A tryptophan near the N terminus of the target, an HK97 gp10 family phage protein from Acinetobacter, marked one end of the site studied here. The starting design, a 69-residue minibinder, laid two helices against this residue and the helix that follows it, and paired its second strand with a strand of the target.

Target sequence: MAWKGKKPSDFAIMVKQDGEKLIQDIGMDLIQGVVVGTPVDKGTARGNWIASNTPDLKYDLKEQDKSGQGTINKTFVFFSQNAKLGSLIYLQNNLPYIERLENGWSDQAPQGMVSTSMNMIKQKYGG

Starting binder: NYEELEKRSGLDEAGRGRTIIIRPDKSEEAALEWMIRTFKSDYPNASRELTEAVVAELRKIAAEFFKGR

Backbone model:
């Protein structure tokens, strides 16, 4: 069957591009929610969020980012360049005490910054 | 396999490190379903024949993204 106008493959490419934009939007909201939701004292926990394709166990106790903005900017650049359909991106925090913070150790995140952010994503994007 | 990576990222004192795996689509079928919904939302008046042809192309795209997983 000859297609008049836009071909099925053209529509599929447009849908793929829309999907990739949505993934970027979800990822950017997640990154911001997790970093800003992370309890802050000296900013070490916020500063140790790292996005990568190749996860490791590294952390740096000297990294400090109280506002989280520097961390968000670096992570956002990585995510914008690497987020594709089917991509595998790791957002890690390898600080020894990070799970305790997630479990409500600090009053700043009694429900956990990751859990709260994931719930907000589910509400915003339905998913 | 990604649950295995989460286990490796943990540290004893923290009770395990925290790794968040950002994989918006956990399966080829979930990705396909999501793309089909997007197409139908963007083009609600598409004919059945066009829709079926687009779904076939989307299935190829989903398979390519999940190749080797």
């Amino acid at each position: 069957m000859a297609w008049k106008g836009k071909k099925p493959s053209d529509f599929a490419i447009m849908v793929k591009q829309d999907g990739e934009k949505l993934i970027q939007d979800i990822g950017m909201d997640l990154i911001q929610g997790v970093v800003v939701g992370t309890p802050v004292d000296k900013g070490t926990a916020r500063g140790n969020w790292i996005a990568s394709n190749t996860p490791d166990l590294k952390y740096d106790l000297k990294e400090q980012d109280k506002s989280g903005q520097g961390t968000i900017n670096k992570t956002f650049v990585f995510f914008s360049q690497n987020a594709k359909l089917g991509s595998l991106i790791y957002l890690q925090n390898n600080l020894p005490y990070i799970e305790r913070l997630e479990n409500g150790w600090s009053d700043q995140a009694p429900q956990g910054m990751v859990s709260t952010s994931m719930n907000m994503i589910k509400q915003k994007y339905g998913g | 396999n990604y649950e295995e990576l989460e286990k490796r990222s943990g540290l004893d004192e923290a009770g395990r490190g925290r790794t968040i795996i950002i994989r918006p689509d956990k399966s080829e079928e979930a990705a396909l379903e999501w793309m089909i919904r997007t197409f139908k939302s963007d083009y609600p008046n598409a004919s059945r024949e066009l829709t079926e042809a687009v779904v076939a192309e989307l299935r190829k795209i989903a398979a390519e993204f999940f190749k080797g997983r």

All structures and binding changes came from computational prediction, and none was measured. Each variant carried one binder mutation and was compared with the baseline, the best design up to that point.

## E49R

E49, in the binder's second helix, only grazed target W3. It seemed from the prediction that E49R left affinity lower, and the baseline stood. The variant could not be placed reliably on the target, so no contacts were available to explain the loss.

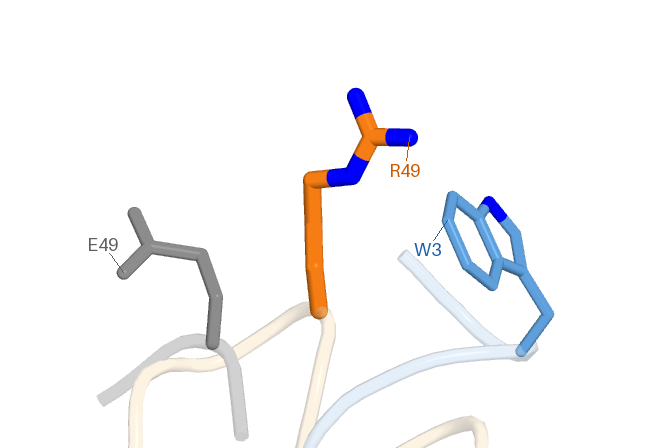
E49R beside target W3, with the old side chain in gray, the new one in orange and the target in blue. The close-ups each come from a single predicted structure, whose polar contacts are dashed; a bond that most other predictions lack is treated as absent in the text.

## G15I

The binder's loop residue G15 made marginal contact with target E99. Modelling G15I suggested unchanged binding, and it was not kept. The isoleucine found no lasting partner, although binder L5 came to rest on target I26.

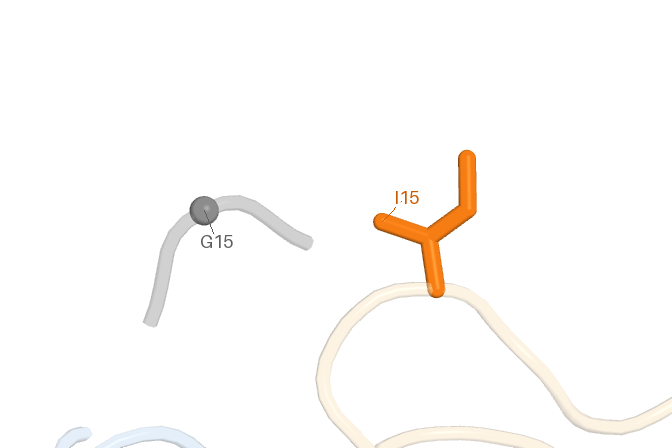
G15I, with the old binder laid onto the new pose and no target residue near enough to draw.

## Y2V

Y2, in the binder's N-terminal loop, had no consistent contact with the target. With Y2V, the complex was predicted to hold as before, so tyrosine stayed. Valine was equally unengaged, and a new contact between binder I21 and target L88 brought no evident benefit.

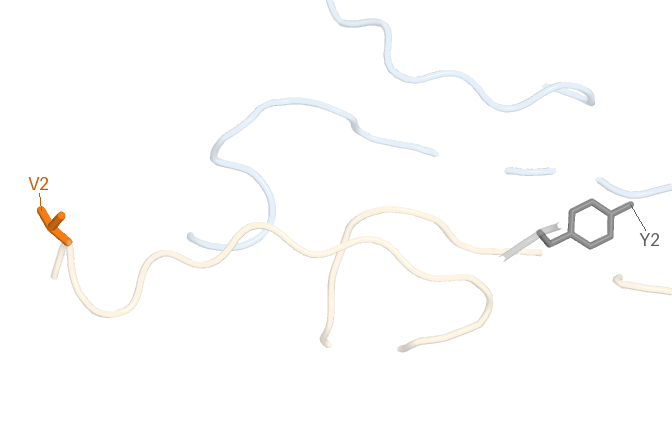
Y2V, with the old binder overlaid on the new pose and no target residue in range.

## V54T

V54, in the binder's second helix, lay against target P8 and F11. Introduced here, V54T was a neutral change for computed binding and was set aside. Threonine touched target F11 and A12, probably fitting because its branched shape resembles valine's.

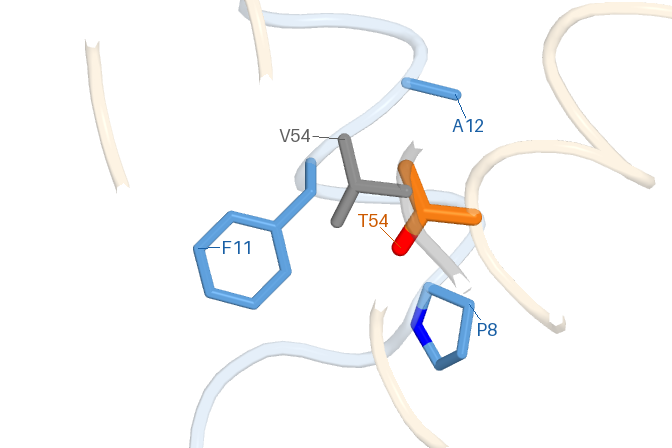
V54T with target P8, F11 and A12.

## L5E

L5, in the binder's first strand, had no regular partner on the target. L5E appeared to leave predicted affinity where it was, and leucine remained. The glutamate just brushed target M118, perhaps too lightly for its charge to matter.

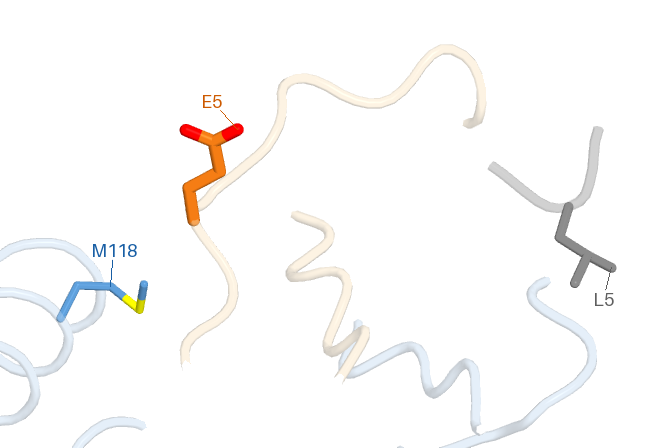
L5E near target M118, with the old binder laid onto the new pose.

## F65A

F65, late in the binder's second helix, rested on target K16 and L85. Modelling F65A suggested far better binding, and this variant became the baseline.

Alanine kept only the contact with target L85. Elsewhere, binder L5 reached target I26 and binder R8 hydrogen-bonded to the backbone of target G19, while binder T19 lost target Y90. The bulky ring may have kept the binder from settling, which would explain changes so far along the chain.

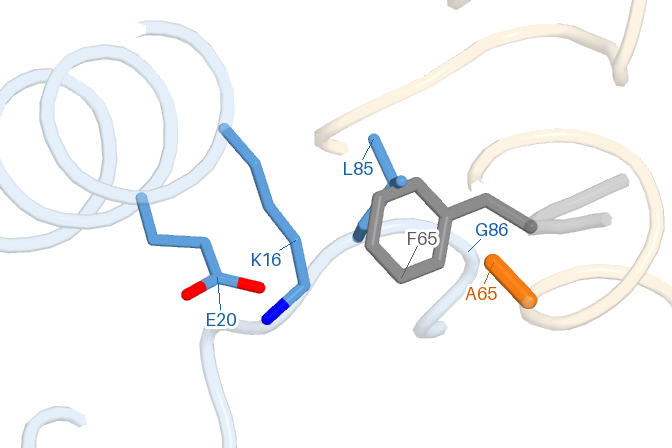
F65A with target K16, E20, L85 and G86.

## R18L

R18, in the binder's second strand, paired through its backbone with target N93, hydrogen-bonded to the backbone of target L95 and touched target I98. In this binder, R18L was an improvement for predicted binding and was carried forward.

Leucine preserved the N93 pairing and lay against target E102 and V114. Binder K7 gained a salt bridge to target E102, a hydrogen bond to S115 and contact with V114, although binder Y2, L5 and R8 lost interactions. A compact, uncharged side chain probably suited V114 and let the lysine approach.

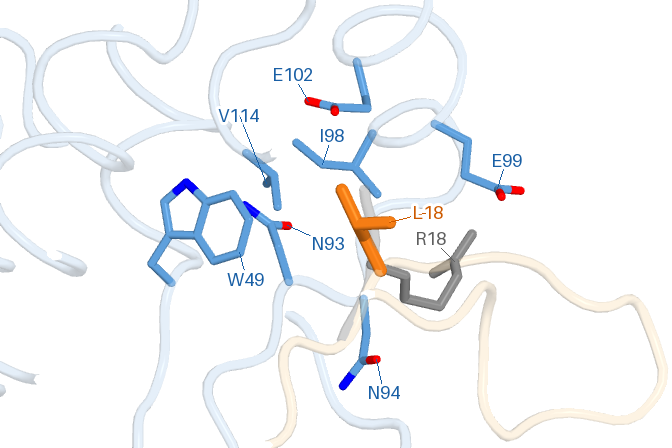
R18L among target W49, N93, N94, I98, E99, E102 and V114.

## L58Y

L58, in the binder's second helix, sat against target A12 and V15. It seemed that L58Y left computed affinity lower, so it was dropped. Tyrosine kept both contacts and added target F11, but binder T38 lost target V15. The larger ring may have crowded the junction of the helices.

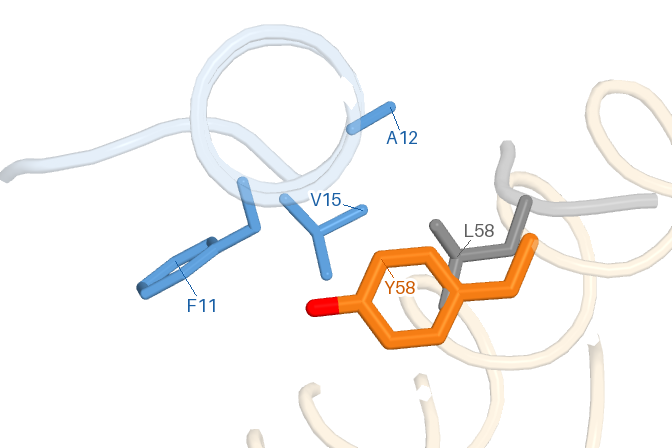
L58Y with target F11, A12 and V15.

## S9K

The binder's S9, in its first strand, hydrogen-bonded to target E99. The calculation for S9K suggested unchanged binding, and serine was retained. Lysine lay against E99 without forming a salt bridge, apparently trading one modest interaction for another.

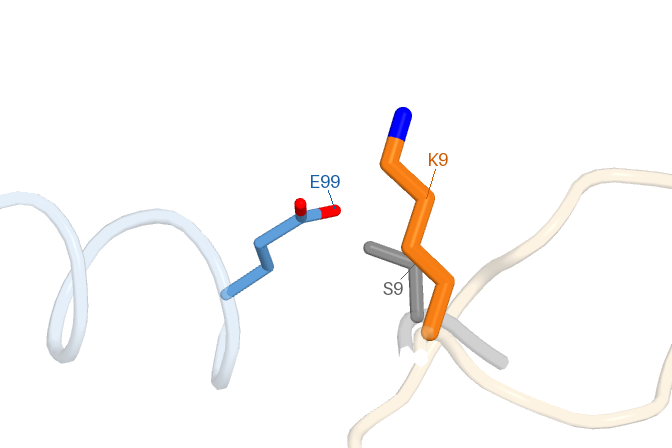
S9K beside target E99.

## D25F

D25, in the loop after the binder's second strand, hydrogen-bonded to the backbone of target G86. Owing to D25F, the modelled complex strengthened, and the mutation joined the baseline.

Phenylalanine gave up that bond and leaned on target L85. Binder W34 also gained target D18 and L22, and binder E49 reached target M1. Covering nonpolar surface was probably worth more here than a hydrogen bond that water could also supply.

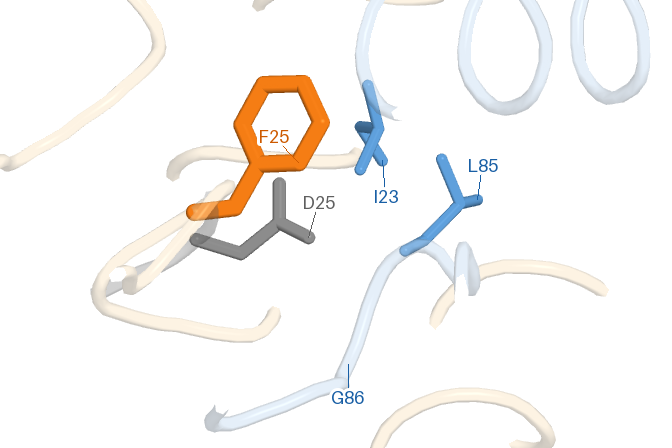
D25F with target I23, L85 and G86.

## M35Q

M35, in the binder's first helix, touched target V15 and L85. M35Q was a neutral change for expected binding and was not adopted. Glutamine held on to V15 alone, its similar length perhaps allowing it to fill much of the same space.

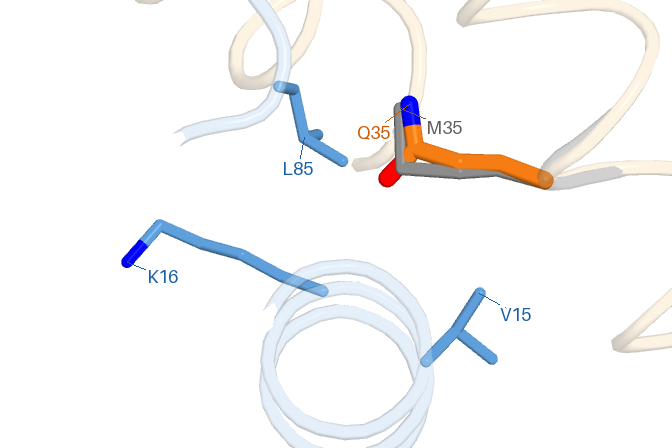
M35Q with target V15, K16 and L85.

## E57W

E57, in the binder's second helix, lay over target P8 and S9. Predicted affinity seemed to stay where it was with E57W, so the baseline held. Tryptophan met the same residues, suggesting that its extra surface found little to cover.

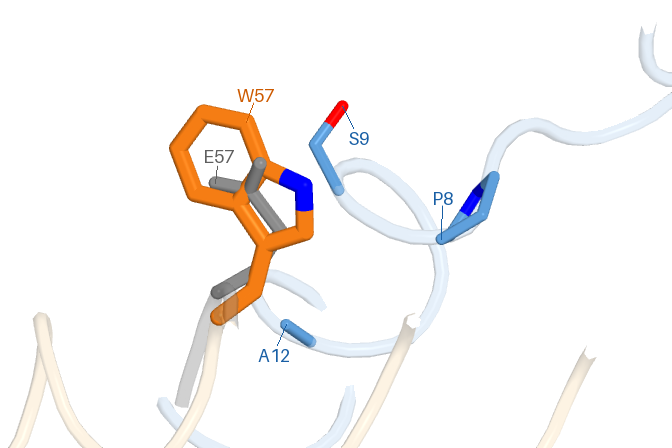
E57W with target P8, S9 and A12.

## T19S

T19, in the binder's second strand, contacted target Y90 and Q92 and hydrogen-bonded to the latter. Modelling T19S pointed to unchanged binding, and threonine stayed. Serine only skimmed target L91 and Q92. New contacts from binder L18 to target I98 and binder I20 to target L30 may have compensated.

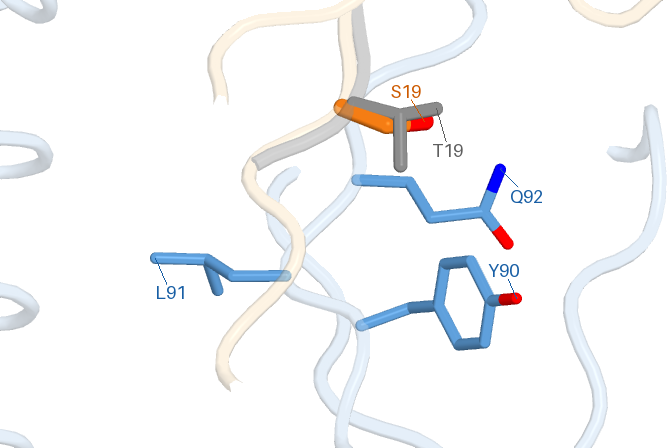
T19S with target Y90, L91 and Q92.

## E3Q

E3, in the binder's N-terminal loop, scarcely reached the target's last residue, G127. With E3Q, the computed complex remained about as strong as before, and the mutation was left out. Glutamine met target I26, but a polar amide presumably gained little from that hydrocarbon surface.

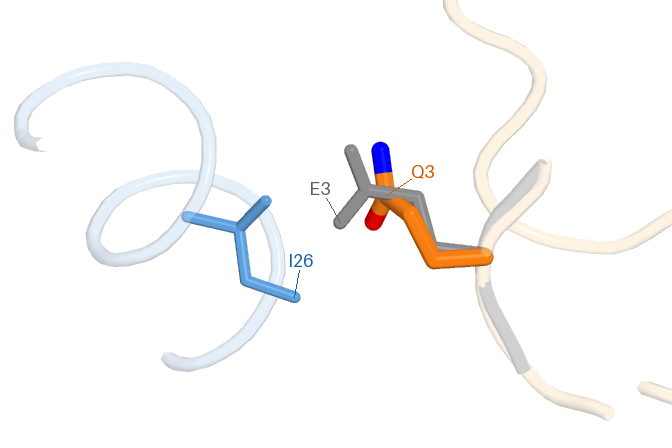
E3Q beside target I26.

## E49I

By this stage, binder E49 rested on target M1 and W3. Placed in this baseline, E49I was neutral for predicted binding and was not kept. Isoleucine touched both only lightly, while binder L5 gained target M118 and binder I20 gained target L30. The position did not appear to need a negative charge, despite the poorer result with arginine.

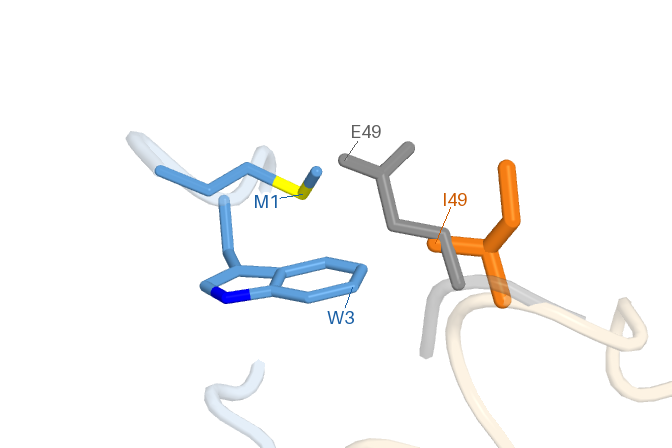
E49I with target M1 and W3.

## E3L

Binder E3 still had only its glancing contact with target G127. It appeared that E3L left modelled affinity higher, making this variant the baseline.

Leucine settled against target I26 and G127. Binder Y2 gained a hydrogen bond to the backbone of target Y125, and binder L5 and F25 met target M118 and G19, respectively. Glutamine had also removed the charge and reached I26, so the benefit probably came from leucine's nonpolar character.

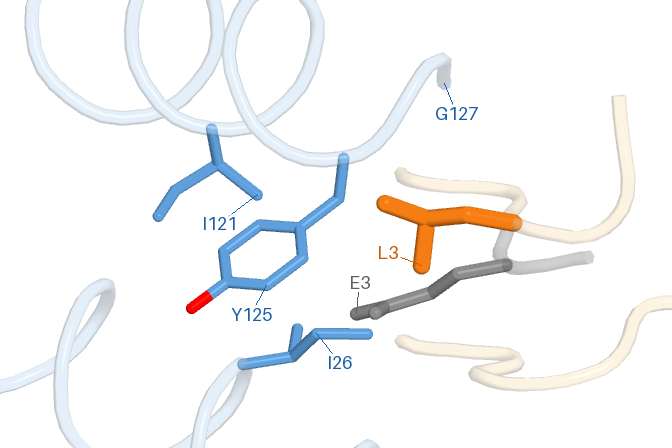
E3L with target I26, I121, Y125 and G127.

## L58M

Binder L58 remained against target A12 and V15. The prediction for L58M suggested unchanged binding, and leucine was kept. Methionine made the same contacts, its flexible chain plausibly fitting where the rigid tyrosine had been too bulky.

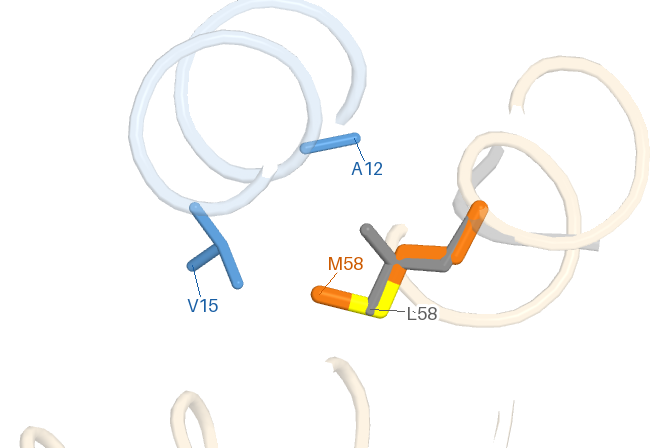
L58M with target A12 and V15.

## P24N

P24, just past the binder's second strand, sat on target I23. Owing to P24N, the complex was predicted to weaken, and the variant was discarded.

Asparagine kept I23 and added hydrogen bonds to the backbone of target G86 and S87. However, binder F25 lost target G19 and L22, and binder Y2 lost its bond to target Y125. Proline's rigidity may have held the loop in a shape that positioned F25 well.

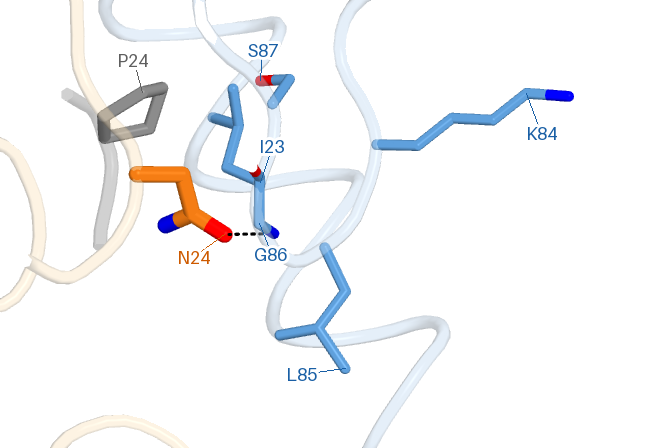
P24N with target I23, K84, L85, G86 and S87.

## L11E

The binder's loop residue L11 touched target P55. Introduced into the baseline, L11E was neutral for computed binding and was not adopted. Glutamate had no persistent partner, which suggested that the P55 contact contributed little.

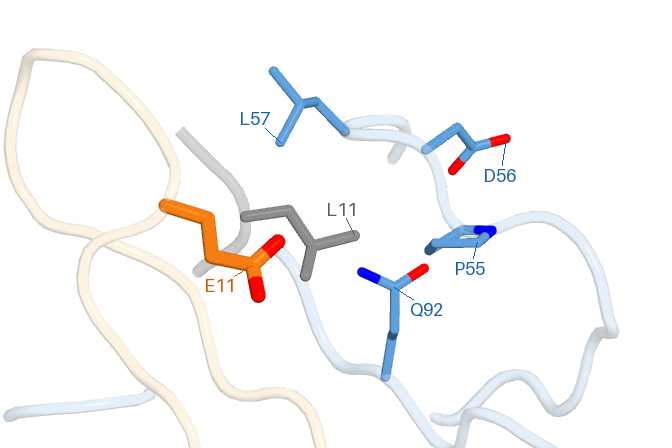
L11E with target P55, D56, L57 and Q92.

## The best design

The best variant was E3L+R18L+D25F+F65A. It was predicted to bind far better than the start, and its interface was modelled with confidence.

Final binder: NYLELEKRSGLDEAGRGLTIIIRPFKSEEAALEWMIRTFKSDYPNASRELTEAVVAELRKIAAEAFKGR

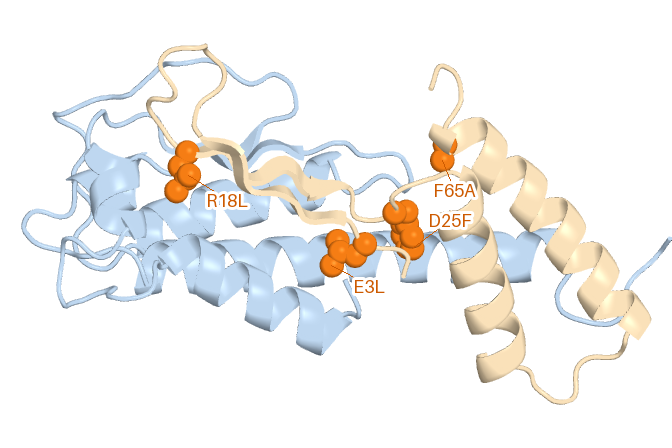
The whole final complex, with the target in pale blue, the binder in pale orange and the side chains of E3L+R18L+D25F+F65A as orange spheres.

## What the target wanted

The predictions favored a paired strand flanked by nonpolar contacts. Binder L18, I20 and I22 made backbone hydrogen bonds to target N93, L91 and I89. Leucine was preferred to arginine at position 18, beside target V114, with binder K7 supplying the charge partner for target E102.

Along the target's helix from P8 to L30, the favored side chains were hydrophobic and sized to fit. Binder F39, L50, V54, L58 and I61 covered the stretch around target F11, A12 and V15, with leucine or methionine serving at 58. Farther along, the predictions preferred proline at binder position 24, phenylalanine at 25 and leucine at 3, near target L22, I23 and I26. The largest predicted gain came from a small residue, alanine, at binder position 65 beside target L85.

The choices to avoid were large aromatic rings at binder positions 58 and 65, arginine at 49, and asparagine in place of P24. Extra contacts or hydrogen bonds at a mutated position did not ensure better predicted binding, particularly when other binder residues lost their own hold on the target.